Nanobody design against the RNA polymerase subunit Rpo6

Rpo6 is a small subunit of archaeal DNA-directed RNA polymerase. The site on it combines a helical face with a neighbouring strand. All structures and binding outcomes here are computed rather than measured.

The target sequence is MGPPKLTRFERARIVGARALQIAMGAPILIKPSKIPTNPIDIAIEELKRGVLPITIRRTLPDGVTYQDIPIKWLL

The starting nanobody is QVQLVESGGGSAQPGGSLRLSCAVSGSTSGILDVGWFRQAPGKQRELVARINGFIPEINYADSVKGRFTISRDNGWNTVYLQSNSLKPEDSAVYYCNVGRFLLRGNLIQDYWGQGTQVTVSS

Folding the sequences together gives this model.
């Protein structure tokens, strides 16, 4: 159900969620050689590298039925 | 659970204005963003405007820039879409959508309202 890849809006949400985790002190999941220091740019790079253990819930148009999908399946 | 109730839809003349409201209730901890989407008959649902709660970022569709303004009350109790200079192509069902992040399950949730119809006469 739903598109086979993350939508542009889902990607923005994932970046926001991860940036929040990083701002709260979560360990960074990529090895910096020359990464930005702000949580948003770190989260963007982590998403690009497919290392985030985040699940998204996609709710069908009926507003009740949903699927929980690990984001790695939608990269 | 998050519950969303849209209001403020209706009929308008070209050049008119409508103010849409999305009342957000229930478990509001962890809200990442709230957005307005719209879907016209025969078209795919598209983003109109989104306000991010963590990153101070507001995004608009190119088709509404300068005409529509998204805003919120303190906290996430109500999110508004002030829709000015309305055009017939703005006619659609408008949906409120909330992204919420649950830390305990590393889960991003997606909640939709039931929608409110906006009709701009041609």
């Amino acid at each position: 159900m739903g598109p086979p890849k993350l939508t542009r809006f889902e990607r923005a949400r994932i970046v926001g969620a991860r940036a929040l985790q990083i701002a709260m002190g979560a360990p960074i999941l990529i090895k910096p050689s020359k990464i930005p220091t702000n949580p948003i740019d770190i989260a963007i790079e982590e998403l690009k590298r497919g290392v985030l253990p985040i699940t998204i819930r996609r709710t069908l148009p009926d507003g009740v039925t949903y699927q929980d999908i690990p984001i790695k399946w939608l990269l | 659970q998050v519950q969303l109730v849209e209001s403020g839809g209706g009929s308008a003349q070209p050049g008119g204005s409508l103010r849409l409201s999305c009342a957000v209730s229930g478990s509001t901890s962890g809200i990442l963003d709230v957005g307005w989407f719209r879907q016209a008959p025969g078209k795919q649902r598209e983003l109109v405007a989104r306000i991010n709660g963590f990153i101070p970022e507001i995004n608009y569709a190119d088709s509404v820039k300068g005409r529509f303004t998204i805003s919120r009350d303190n906290g996430w109790n109500t999110v508004y879409l002030q829709s000015n200079s309305l055009k017939p192509e703005d006619s659609a069902v408008y949906y409120c959508n909330v992204g919420r992040f649950l830390l305990r399950g590393n889960l991003i949730q997606d909640y939709w309202g039931q929608g409110t119809q906006v009709t701009v006469s041609s």

Residues are numbered sequentially along each chain, not by an antibody scheme. Every swap is in the nanobody, whose binding loops are CDR1, CDR2 and CDR3. Each round modifies the baseline, the best design so far, and is compared with it.

Problem 1. In CDR1, Asp33 forms a salt bridge with target Arg13. In CDR3, Asn106 hydrogen-bonds to target Gln21 and the backbone of Pro53, and pairs backbone to backbone with Thr55. What does Asp33Gln/Asn106Gln do?

Solution. Predicted binding is greatly reduced, and no reliable pose emerges. Neutral glutamine cannot form the salt bridge, and a longer side chain at 106 may fit poorly. Either swap could be responsible.

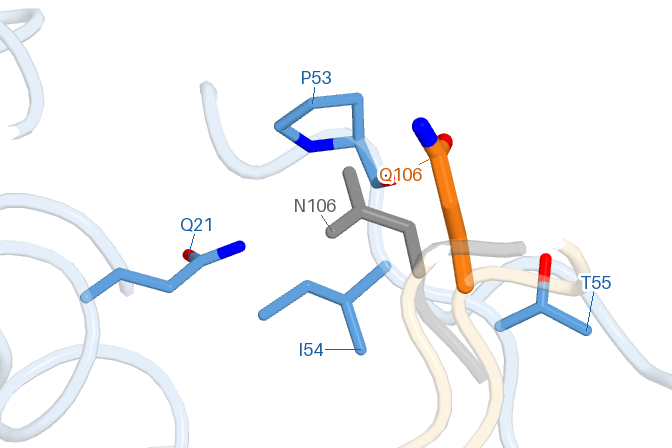
Asn106Gln laid onto the earlier pose near target Gln21, Pro53 and Thr55, with the old side chain gray, the new one orange and target residues blue. The close-ups each come from a single predicted structure, whose polar contacts are dashed; the text counts only contacts that most of the models share.

Problem 2. Ile108 in CDR3 lies against target Arg13, Ile14, Ala17, Ile54 and Ile56, while its backbone hydrogen-bonds to Thr55 and Arg57. How does Ile108Arg fare?

Solution. The variant is expected to be a much weaker binder, and it cannot be placed with confidence. Arginine probably forces a long, charged group into a largely hydrophobic pocket, beside the like charge of target Arg13.

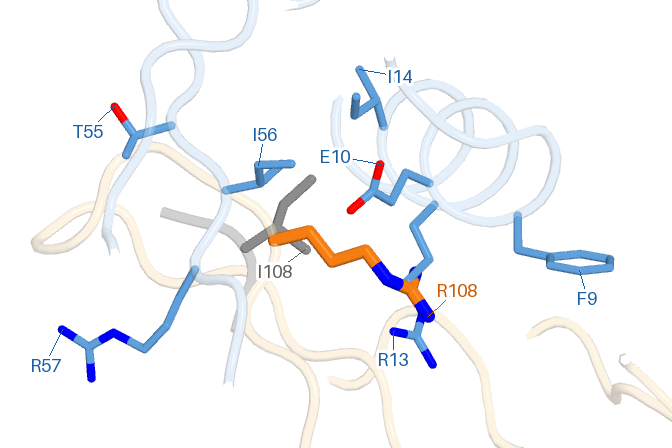
Ile108Arg laid onto the earlier pose among target Arg13, Ile14, Thr55, Ile56 and Arg57.

Problem 3. Gly99 in CDR3 only grazes target Arg13. What follows from Gly99Val?

Solution. The modelled interface improves, and this design becomes the baseline. Val99 rests against target Arg13, although the nanobody's Asn97 loses its hydrogen bond to that residue. Valine likely fills a gap alongside the arginine's hydrocarbon stem.

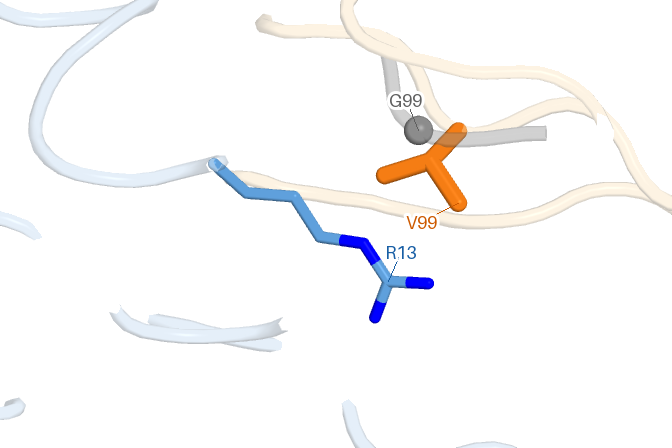
Gly99Val beside target Arg13.

Problem 4. Asn106 hydrogen-bonds to target Gln21, Pro53 and Thr55, and nearby Gln109 leans on target Arg57. What is the effect of Asn106Ala/Gln109Ile?

Solution. The pair is predicted to boost binding, and both swaps are kept. Ala106 gives up the bonds to target Gln21 and Pro53, but touches Ile54 and keeps the backbone pairing with Thr55. Ile109 still meets target Arg57. Nonpolar packing may suit this strand better than polar side chains, though the credit cannot be divided.

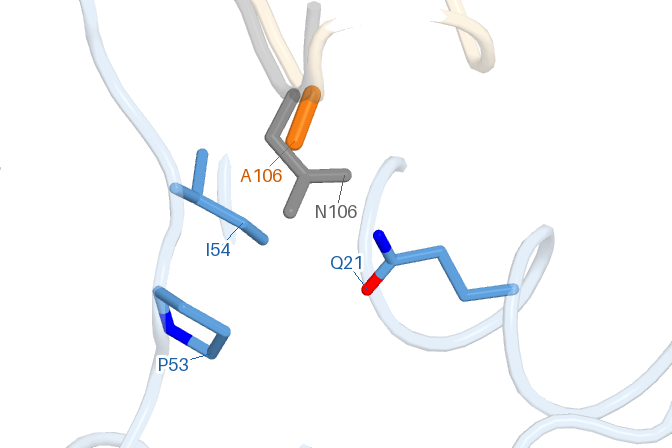
Asn106Ala near target Gln21, Pro53 and Ile54.

Problem 5. In CDR2, Arg50 contacts target Phe9, and Phe54 lies over target Gly16 and Leu20. How does Arg50Gly/Phe54Tyr compare?

Solution. Predicted binding is reduced. Gly50 scarcely reaches target Phe9, and the nanobody's Asn59 loses it too, although Asp33 picks it up. Tyr54 keeps the old contacts and adds target Ala19. Poorer cover of Phe9 is a plausible cost, but so is the added hydroxyl on a nonpolar surface.

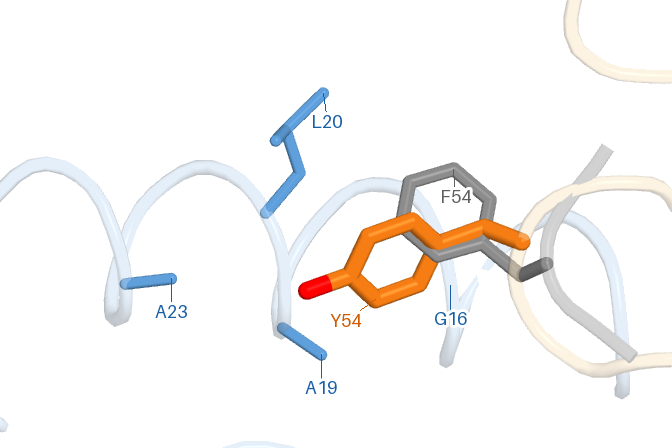
Phe54Tyr with target Gly16, Ala19, Leu20 and Ala23.

Problem 6. Ile108 sits between the target's helix and strand, touching Arg13, Ile14, Ala17, Ile54 and Ile56. What happens with Ile108Val?

Solution. The modelled interface deteriorates. Val108 keeps the backbone hydrogen bonds but no longer reaches target Ile14, Ala17 or Ile54. One carbon shorter, it seems to leave the pocket underfilled.

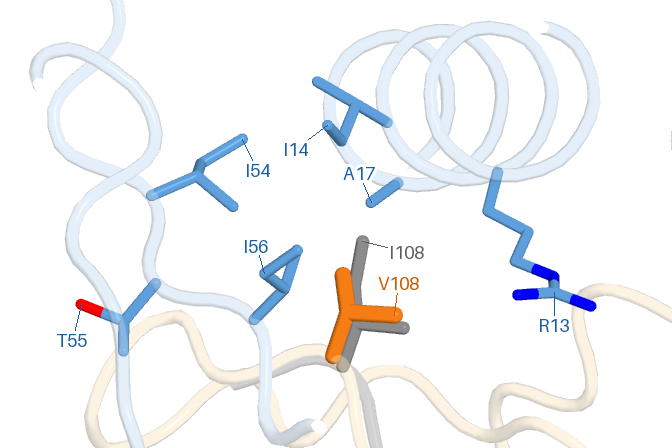
Ile108Val among target Arg13, Ile14, Ala17, Ile54 and Ile56.

Problem 7. Gly30 in CDR1 brushes target Leu20, and Gly53 in CDR2 has no lasting target contact. What does Gly30Asn/Gly53Pro bring?

Solution. This variant is expected to be a stronger binder and takes over as the baseline. Asn30 settles against target Leu20, while Pro53 stays clear of the target. Around the proline, Asn52 gains a hydrogen bond to the backbone of target Ala12, Ile55 touches that same alanine, and Phe54 reaches target Ile40. Proline may stiffen CDR2 in a useful shape, but neither swap is tested alone.

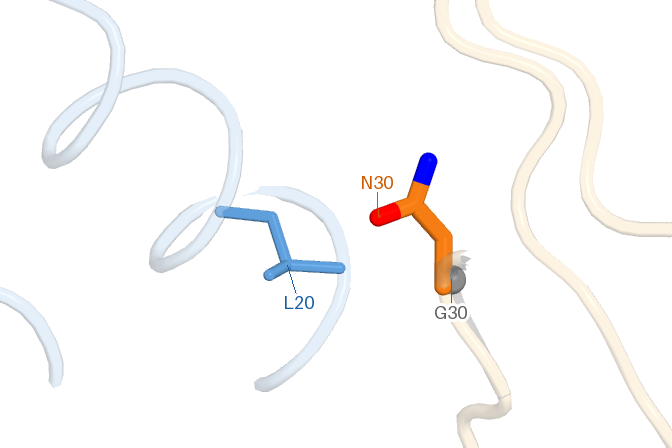
Gly30Asn beside target Leu20.

Problem 8. Ala106 touches target Ile54 and pairs with the backbone of Thr55. What is the result of Ala106Val?

Solution. The swap is predicted to diminish binding sharply. Val106 makes the same contacts, so they do not explain the drop. The nanobody's Phe101 does lose target Leu20, hinting that branching close to the backbone displaces the loop.

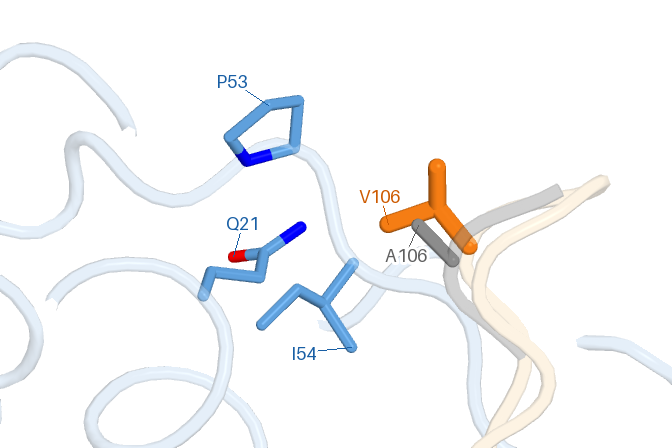
Ala106Val near target Gln21, Pro53 and Ile54.

Problem 9. Asn30 rests on target Leu20, and Leu103 in CDR3 lightly touches target Gln21 and Met24. How does Asn30Glu/Leu103Asp fare?

Solution. Predicted binding is greatly reduced, with no dependable pose. Both swaps bring negative charge to an uncharged stretch of helix, where shedding water would probably be costly. Their separate effects are unknown.

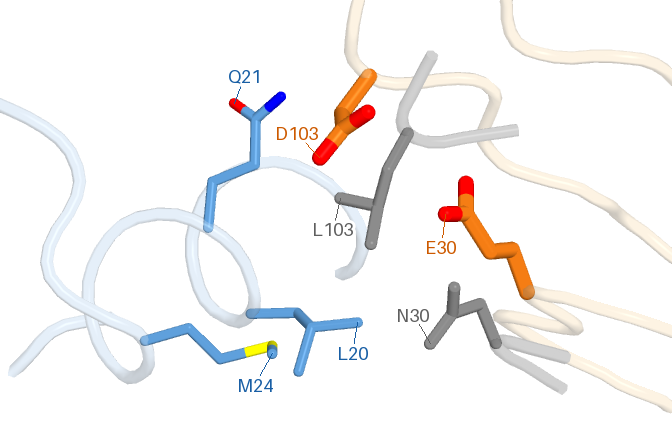
Asn30Glu/Leu103Asp with target Leu20, Gln21 and Met24.

Problem 10. Asp33 lies against target Arg13 and forms a salt bridge with it, while Phe54 covers target Gly16, Leu20 and Ile40. What comes of Asp33Val/Phe54Tyr?

Solution. The modelled interface deteriorates badly. Val33 hardly meets target Arg13, Tyr54 retains only Leu20, and the nanobody's Asn52 loses its hydrogen bond. The missing salt bridge is a likely cause, though tyrosine at 54 also features in the loss in round 5.

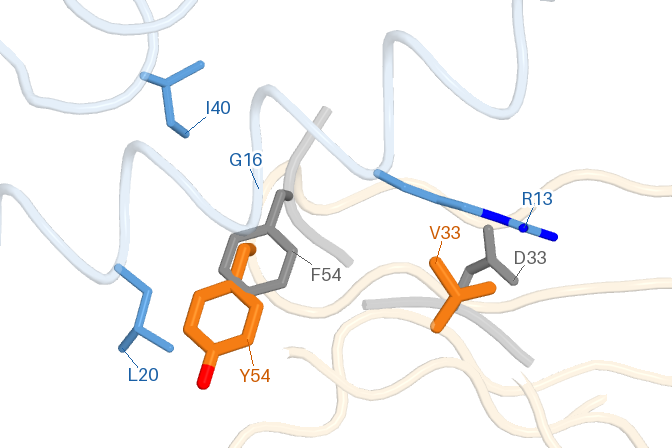
Asp33Val/Phe54Tyr with target Arg13, Gly16, Leu20 and Ile40.

Problem 11. In CDR3, Val99 contacts target Arg13, and Phe101 spans target Ala17, Leu20, Gln21 and Ile54. What does Val99Ile/Phe101Leu do?

Solution. A much weaker binder is expected, and its pose is uncertain. Leucine may cover less than the broad ring does, or isoleucine may overfill the space beside target Arg13.

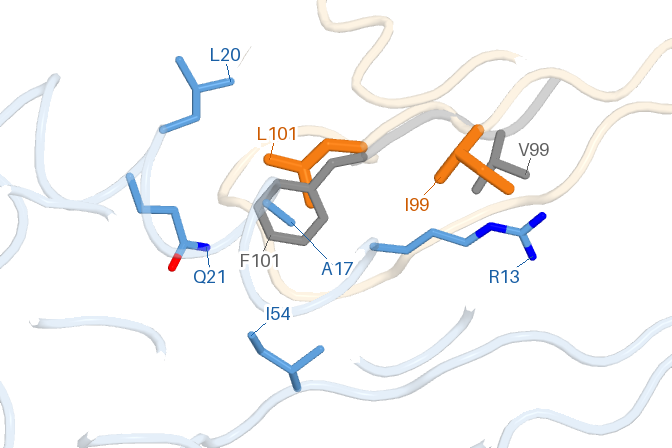
Val99Ile/Phe101Leu with target Arg13, Ala17, Leu20, Gln21 and Ile54.

Problem 12. Leu32 in CDR1 lies along target Arg13, Gly16 and Ala17. How does Leu32Ile compare?

Solution. Predicted binding is reduced by a wide margin. Ile32 misses target Gly16, and the nanobody's Phe54, Asn59 and Phe101 lose target Ile40, Phe9 and Leu20, respectively. New polar links from Asn97 and Asp110 to target Arg13 do not compensate. Isoleucine branches nearer the backbone, which may stop the loop from seating closely on the helix.

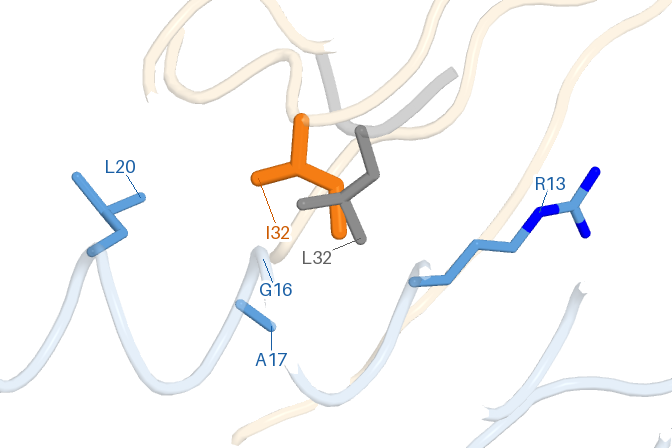
Leu32Ile against target Arg13, Gly16, Ala17 and Leu20.

Problem 13. Leu107 in CDR3 lies across target Thr55 and Arg57. What follows from Leu107Arg?

Solution. The swap is predicted to diminish binding. Arg107 keeps target Thr55 but loses Arg57, possibly through repulsion between like charges. In CDR2, Asn52 and Phe54 also lose their hold on target Ala12 and Ile40.

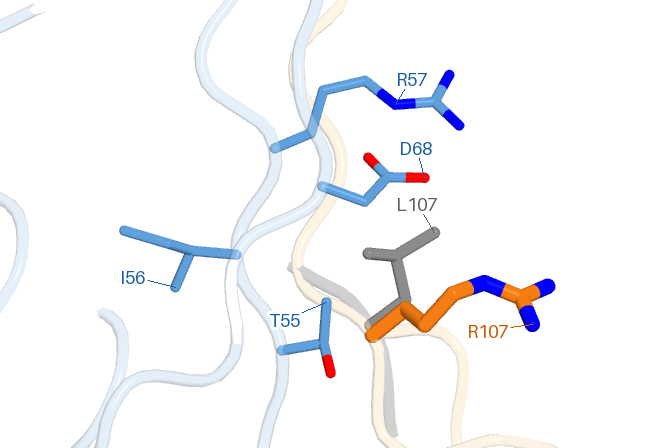
Leu107Arg near target Thr55, Ile56, Arg57 and Asp68.

Problem 14. Ile55 in CDR2 touches target Ala12 and Val15. What is the effect of Ile55Phe?

Solution. Predicted binding is essentially unchanged, so the baseline keeps isoleucine. Phe55 retains those contacts and adds target Ile40. There appears to be room for a larger hydrophobic group, but little reward for it.

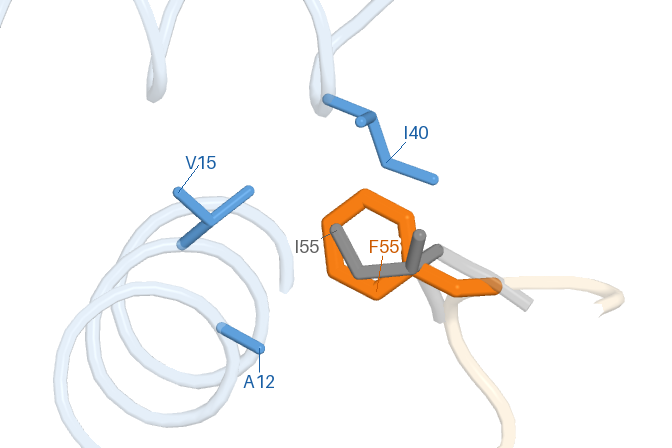
Ile55Phe with target Ala12, Val15 and Ile40.

Problem 15. Asp33 pairs its charge with target Arg13, and Ala106 meets target Ile54 and the Thr55 backbone. What happens with Asp33Ser/Ala106Ser?

Solution. The modelled interface deteriorates severely. Ser33 has no stable target contact, whereas Ser106 preserves those of alanine. The nanobody's Asn52, Phe54 and Phe101 also lose contacts. This again suggests that the salt bridge matters, although a hydroxyl at 106 may contribute.

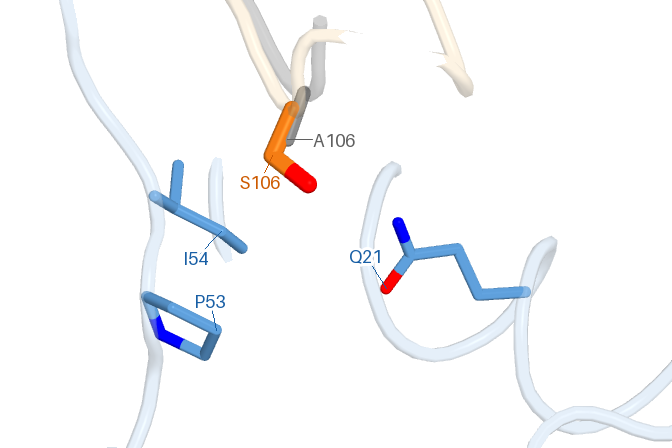
Ala106Ser near target Gln21, Pro53 and Ile54.

Problem 16. Phe101 covers target Ala17, Leu20, Gln21 and Ile54, and Ala106 touches that same isoleucine. How does Phe101Leu/Ala106Gly fare?

Solution. The pair is predicted to diminish binding greatly, leaving no trustworthy pose. Both swaps remove bulk near target Ile54, and glycine may also loosen the loop. Leucine at 101 is shared with round 11, which casts suspicion on it without isolating it.

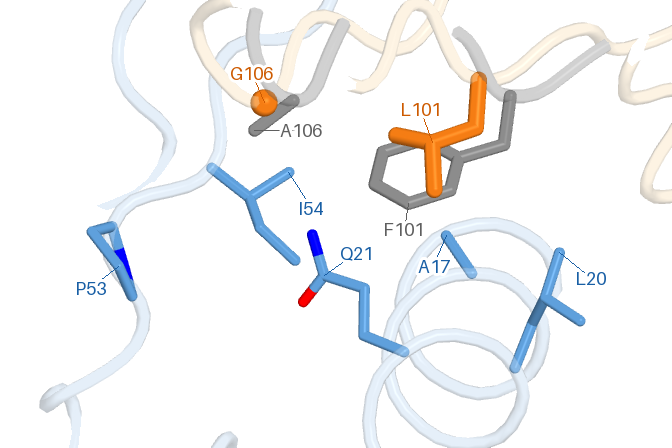
Phe101Leu/Ala106Gly with target Ala17, Leu20, Gln21, Pro53 and Ile54.

Problem 17. Phe101 bridges the target's helix and Ile54, while Ala106 pairs with the backbone of target Thr55. What does Phe101Met/Ala106Arg do?

Solution. The variant is expected to be a far weaker binder, and no convincing pose is found. Flexible methionine may be a poor substitute for a flat ring, and arginine may be too large for position 106. Either could account for the loss.

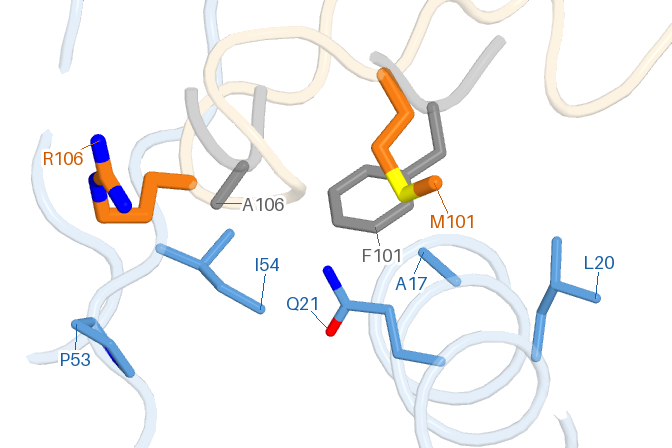
Phe101Met/Ala106Arg with target Ala17, Leu20, Gln21, Pro53 and Ile54.

The best design overall comes from round 7 and carries Gly30Asn/Gly53Pro/Gly99Val/Asn106Ala/Gln109Ile. It is expected to be a much stronger binder than the starting nanobody, and its interface is modelled with confidence.

Its sequence is QVQLVESGGGSAQPGGSLRLSCAVSGSTSNILDVGWFRQAPGKQRELVARINPFIPEINYADSVKGRFTISRDNGWNTVYLQSNSLKPEDSAVYYCNVVRFLLRGALIIDYWGQGTQVTVSS

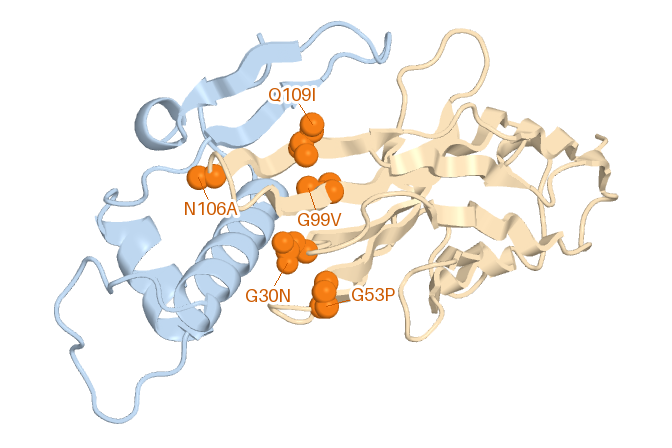
The whole final complex, with the target pale blue, the nanobody pale orange and the side chains that differ from the start as orange spheres.

The predictions favor a nanobody whose CDR3 pairs with the target's strand at Thr55 and Arg57 while filling the hydrophobic space between strand and helix. Nanobody position 108 is best served by isoleucine and 107 by leucine. Alanine at 106 and isoleucine at 109 do well together.

On the helix, the predictions favor surrounding target Arg13 with the nanobody's Leu32, Val99 and negatively charged Asp33. Phenylalanines at 54 and 101 cover target Leu20, and Leu47, Arg50 and Asn59 cover target Phe9. Asn30 and Pro53 help as a pair, and position 55 accepts isoleucine or phenylalanine.

The swaps to avoid, on these predictions, are arginine at 107 or 108, valine at 106 or 108, and isoleucine at 32. Replacing Asp33, Phe54 or Phe101, stripping the side chain from 50, or adding acids at 30 and 103 also looks unfavorable, though that evidence comes only from paired swaps.